Interviewer: The target is a bacterial response regulator with CheY-like receiver, AAA-type ATPase and DNA-binding domains; this sequence may be just one domain: MAKIVIVDDSNADLKLMESILTSGSHTVTALNDPTLAEERIASEKPDLVMLDVVMPAKNGYEVLRGLKRNPVTKDLPVVLVSSKAADTDVRWGLRQGASEYITKPYTAEQVLAAVRKVVG

The starting binder is a nanobody: EVQLLESGGGLVQPGGSLRLSCAASGFTVSYSTMSWVRQAPGKGPEWVSAIRGYSGRTDYADSVKGRFTISRDNSKNTLYLQMNSLRAEDTAVYYCAKSKNGRLYEYEYRGQGTLVTVSS

In silico complex, binder last:
């Protein structure tokens, strides 16, 4: 059981991910606004962040970079979630410091397995 | 420069107790996922316990649950492992390790280790 923050500007995707993680007995906080994500993550003190990449107001890599620059959050594990599924996209995400990368579309099994792989 | 220095190992009788320390510099222990990993002679490394950086959540291997307690002192930037009810099979070199990107079983820094010998 982990405390998880999910960040995605799509309410449909937030509801889907929240449902999956809750089914795995995780506590979930859903954030729809990526511009507020870093402040909210710091105050929530989660075990893991599930972070969508493609978000026009502030994309997931900008959020990830902000978390990595802040000493308080730099070691907080982040799983990127993205429709960008090329091998180069995945490798880039991991090189930027993500702990794991999930491509859309995903299954509940894929999500829950990624959580177990990162935080046990 | 990151440094991890373990101490507190020694010879102890079965049923005894030891407290291991890991003094850290070059990063903040309370913001990092930290682990104790042990390696018995002739065996591979075995994960023992972890404390999550930001959340402070603790986890233990089944073989040590109820006997070992991981903790940290943020003012001294130091990680601890309290080991009670020690058994012969706990004999090993104990290492403290800092996670890579918050992943539980992947380490980017490890100390030199401290030897714990449990013997009559």

How does it sit?

Designer: Every structure and outcome here is computed, and none is measured. Numbering runs sequentially along each chain. In CDR1, Y31 rests on target P71 and V72. In CDR2, S55 and R57 engage target D47, and Y54 lies against target A42, K45 and V72. CDR3 residues 101 to 104 hydrogen-bond to target D75, S99 and V118, largely through backbone atoms. This design is our first baseline.

Interviewer: How do you rate S32G with Y54R?

Designer: Harmful, most likely: no reliable pose is predicted. Y54's ring loses its packing, and glycine may loosen CDR1, but the effects can't be separated.

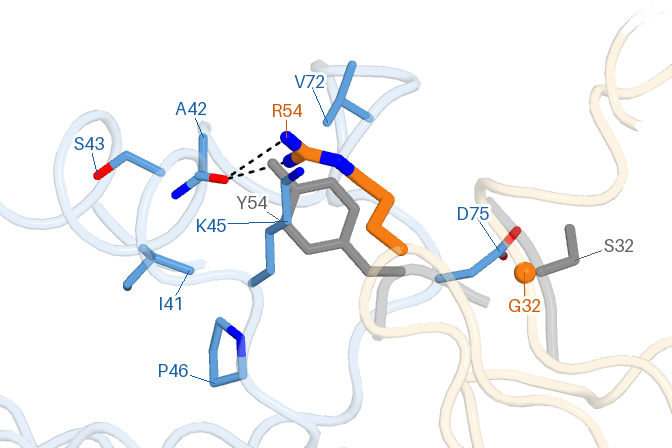
Y54R and S32G near target A42, K45, V72 and D75, with old side chains gray, new ones orange and target residues blue. The close-ups each come from a single predicted structure, whose polar contacts are dashed; the text counts only contacts that most of the models share.

Interviewer: My colleague thinks the Y31H, T33R mutant binds more poorly than the baseline. Is that true?

Designer: No, it is predicted to bind more strongly, and becomes the baseline. H31 trades tyrosine's packing for a hydrogen bond to target P71's backbone. R33 only grazes target V118, losing threonine's backbone bond to target D75. Binder S32 now bonds to that aspartate and R52 to target M1, while Y54 leaves target A42. The gain may come from this resettling as a whole.

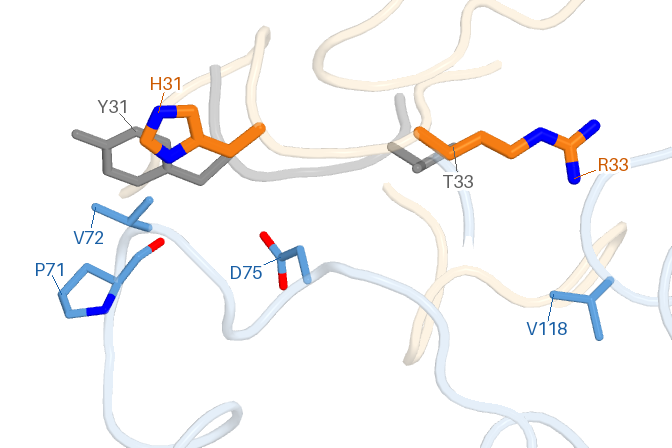
Y31H and T33R near target P71, V72, D75 and V118.

Interviewer: Is the Y54R, S55P mutant a stronger binder or a weaker one?

Designer: Much weaker, by prediction. Y54's packing against target K45 and L76 goes, as does S55's hydrogen bond to target D47. Arginine may be unwelcome beside that lysine, and proline has no donor for the aspartate.

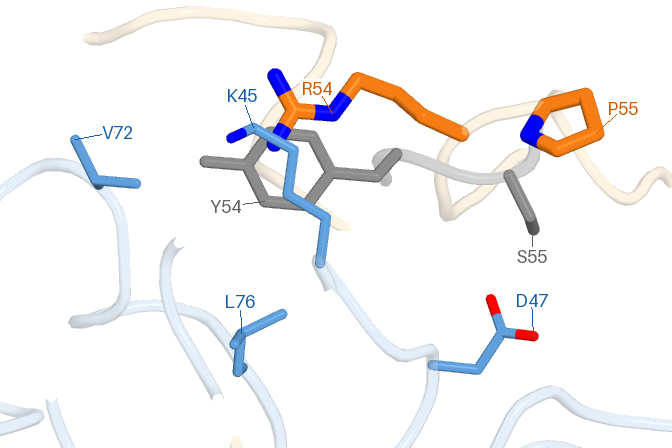
Y54R and S55P overlaid on the baseline pose, near target K45, D47, V72 and L76.

Interviewer: Following R57S and L104V, how does the binder compare?

Designer: Predicted binding is far worse, with no dependable pose. R57 only brushes target M1, and L104 the target's C-terminal end, so these light contacts don't explain so large a loss.

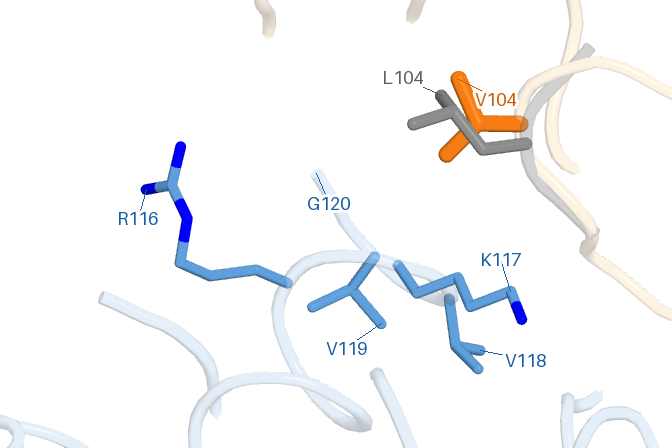
L104V beside target R116 through G120.

Interviewer: Rate L104R with E108D.

Designer: Most likely neutral in the predictions, so neither is kept. R104 settles against target G120, and binder R57 bonds to target M1's backbone. The shorter D108 no longer holds a negative charge near target D75. These apparent gains bring no net benefit.

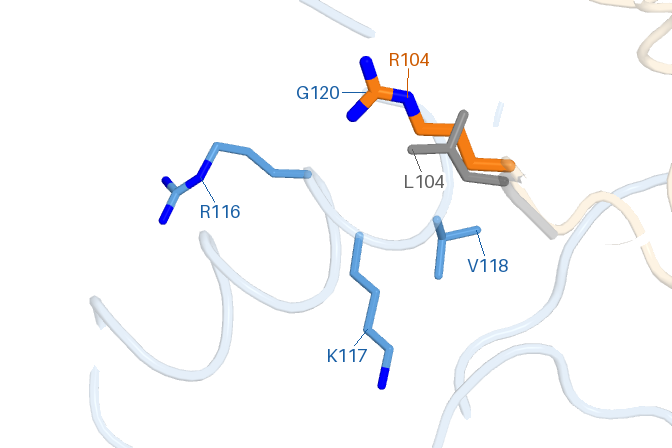
L104R beside target R116, K117, V118 and G120.

Interviewer: My colleague expects H31K, G102L and L104Y together to weaken binding. Do you agree?

Designer: Yes, the predicted loss is large. H31's bond to target P71 is given up. G102 sits close to target D75, P77 and V118, where leucine may not fit, and tyrosine adds bulk at 104. Any of the three could be responsible.

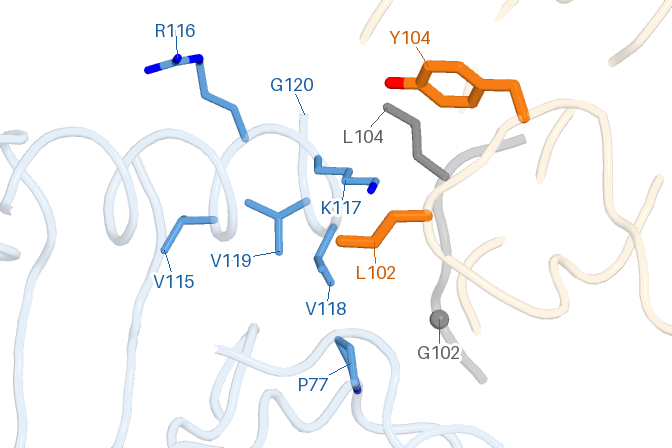
G102L and L104Y overlaid on the baseline pose, near target P77 and V115 through G120.

Interviewer: Which describes the D59W, R103M mutant, stronger or weaker?

Designer: Far weaker, as modelled. R103 hydrogen-bonds to target A98's backbone and leans on target S99; methionine lacks its side-chain donors. Tryptophan may also crowd target V119, which D59 only skims.

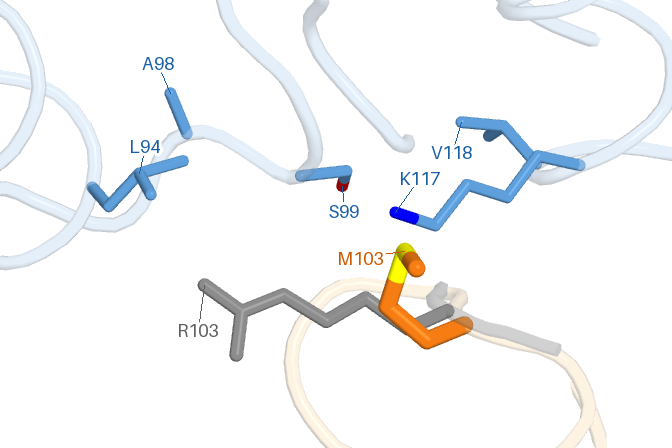
R103M near target L94, A98, S99 and K117.

Interviewer: How does binding compare after S32R and R103F?

Designer: It is computed to be far worse. Little S32 nestles against target D75 and bonds to it, so arginine may be too large despite its complementary charge. Phenylalanine's ring cannot replace R103's hydrogen bond.

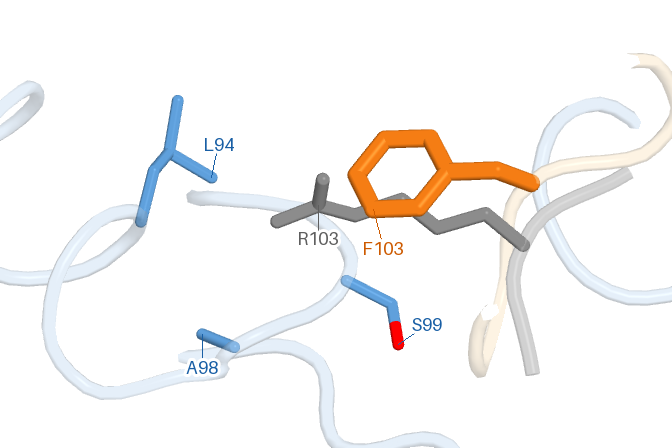
R103F overlaid on the baseline pose, near target L94, A98 and S99.

Interviewer: What is your rating of H31K with G102D?

Designer: Very harmful, the prediction says. Flexible lysine may not reproduce H31's bond to target P71, and aspartate puts bulk and negative charge near target D75.

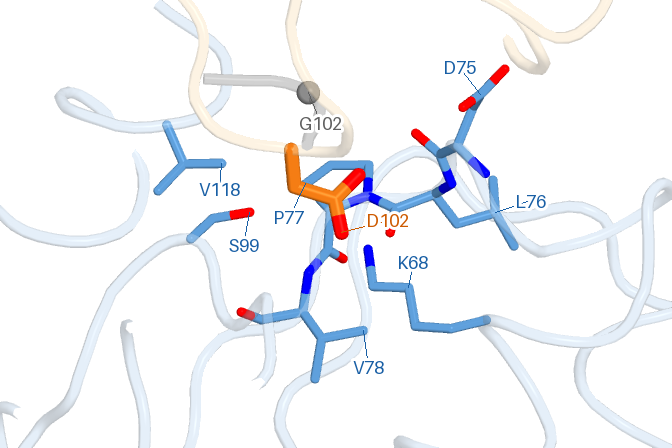
G102D overlaid on the baseline pose, near target K68, D75, P77 and V118.

Interviewer: Does the S55N, G102D mutant bind more poorly, as my colleague suspects?

Designer: Yes, far more poorly in the model. G102D recurs, which casts suspicion on it, but the longer asparagine could also disturb S55's bond to target D47.

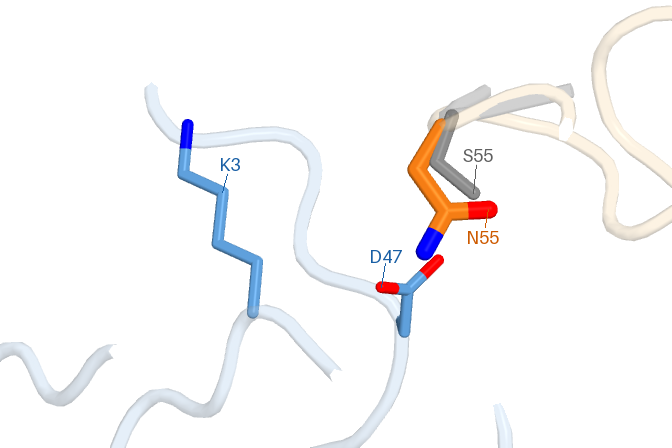
S55N overlaid on the baseline pose, near target K3 and D47.

Interviewer: Stronger or weaker with H31Y, R33A and N101G?

Designer: Much weaker, by prediction. N101 bonds to target K68, rests on target G97 and makes a backbone bond to target S99. Glycine removes its side chain and may slacken the loop. Both earlier CDR1 substitutions are replaced too, so the cause is uncertain.

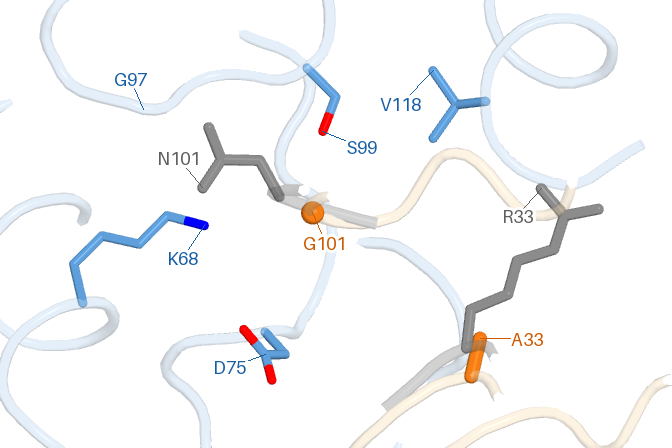
N101G and R33A near target K68, D75, G97, S99 and V118.

Interviewer: Following G102M and R103E, where does the binder stand?

Designer: Far below the baseline in predicted binding. Methionine may crowd glycine's spot by target P77. Glutamate cannot donate R103's hydrogen bond, and may be repelled by target E100.

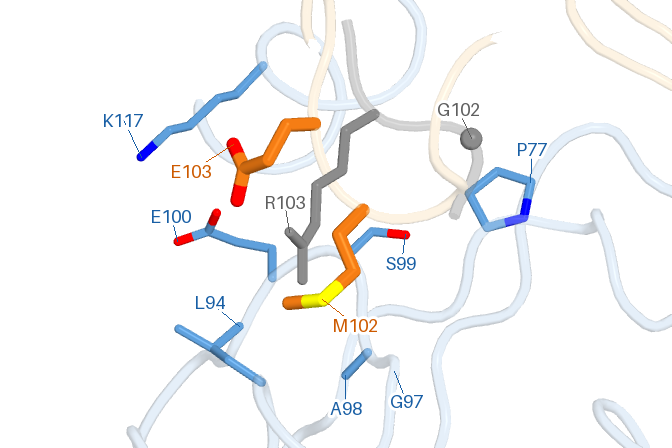
G102M and R103E overlaid on the baseline pose, near target P77, A98, S99 and E100.

Interviewer: Rate V29L, R33Y and N101G together.

Designer: Very harmful, most likely, with no convincing pose predicted. V29 has no lasting target contact and R33 only a faint one. Losing N101's bond to target K68 is again a plausible cause, though not an isolated one.

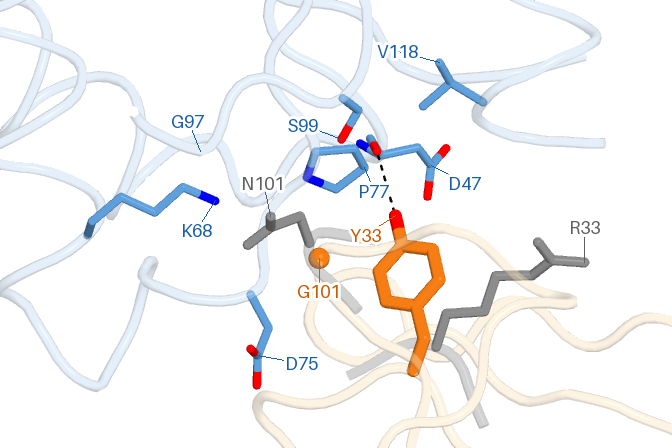
N101G and R33Y near target D47, K68, G97, S99 and V118.

Interviewer: My colleague thinks G102V with L104Y binds worse. Your opinion?

Designer: The prediction agrees, by a wide margin. Branched valine may not fit beside target D75 and P77, and tyrosine may not suit the target's C-terminal end. Every mutant replacing G102 fares badly, although each carries another substitution.

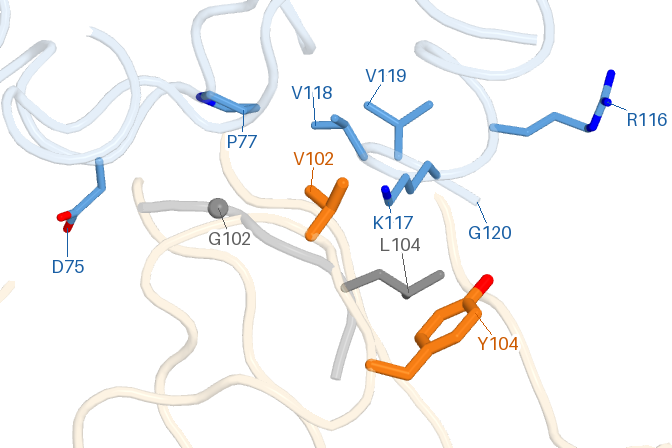
G102V and L104Y overlaid on the baseline pose, near target D75, P77 and R116 through G120.

Interviewer: Is the V29I, L104R mutant stronger or weaker?

Designer: Stronger, as predicted, and it becomes the baseline. R104 lies against target V118, V119 and G120, where leucine made only glancing contact. Positive charge may suit the exposed carbonyls at a helix end. Yet L104R with E108D is neutral, so its partner seems to matter, even though I29 makes no steady target contact.

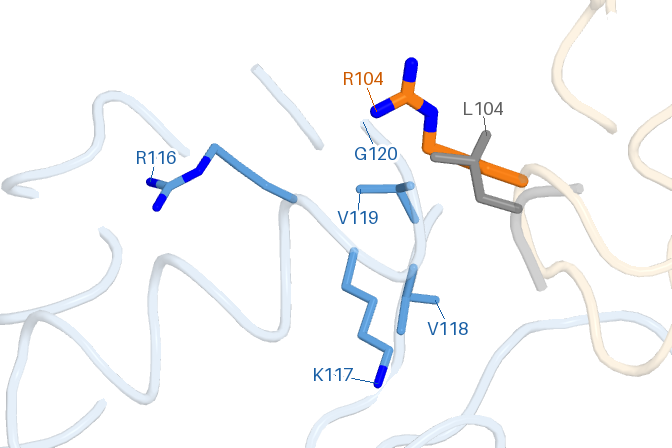
L104R beside target R116 through G120.

Interviewer: Following S32A, G53A and Y105G, how does the binder compare?

Designer: It is predicted to bind far better, and all three are kept. A32 loses serine's hydrogen bond but stays against target D75, A53 lightly meets target D47 and L76, and position 105 has no steady contact before or after. Binder R103 gains a salt bridge to target E100 and packs against target K117 despite their like charges, while R52 loses its bond to target V119. The loops may seat better, but no single substitution can take the credit.

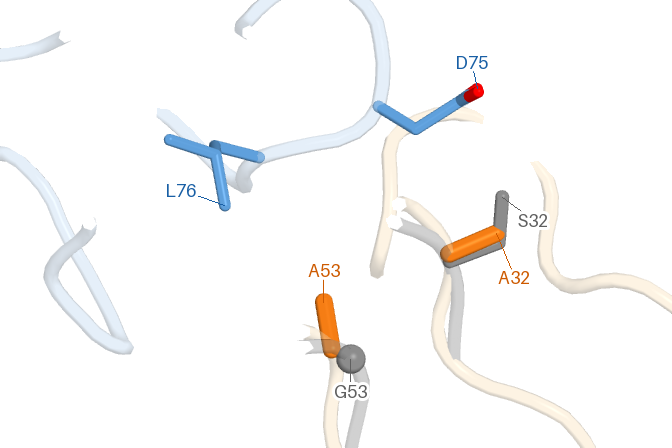
S32A and G53A near target D75 and L76.

Interviewer: Which design is best overall?

Designer: That last mutant, carrying V29I, Y31H, S32A, T33R, G53A, L104R and Y105G. It has a confidently modelled interface and is predicted to bind far better than the start: EVQLLESGGGLVQPGGSLRLSCAASGFTISHARMSWVRQAPGKGPEWVSAIRAYSGRTDYADSVKGRFTISRDNSKNTLYLQMNSLRAEDTAVYYCAKSKNGRRGEYEYRGQGTLVTVSS

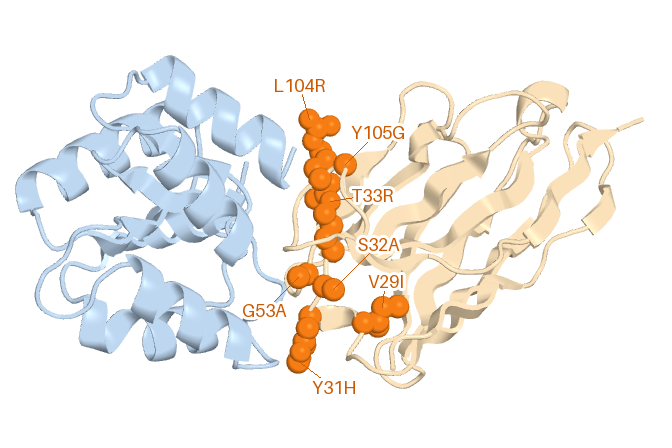
The final complex, target pale blue and binder pale orange, with side chains that differ from the start as orange spheres.

Interviewer: What does this target want from a binder?

Designer: The predictions favor hydrogen-bond donors for its exposed backbone. Binder H31 reaches target P71, R33 reaches V119, R52 and R57 reach M1, and R104 reaches R116. They also favor positive partners for its acids: binder R52 for D47, K98 for D75 and R103 for E100.

The favored design keeps an aromatic Y54 against target K45, V72 and L76, a small polar S55 at target D47, and N101 at target K68. It stays small near target D75, with alanine at 32 and glycine at 102, and includes I29, A53 and G105, whose roles are unclear.

The predictions argue against arginine at 32 or 54, any side chain at 102, and removing the donors at 101 or 103. Since the substitutions always come in groups, each of these preferences remains an inference.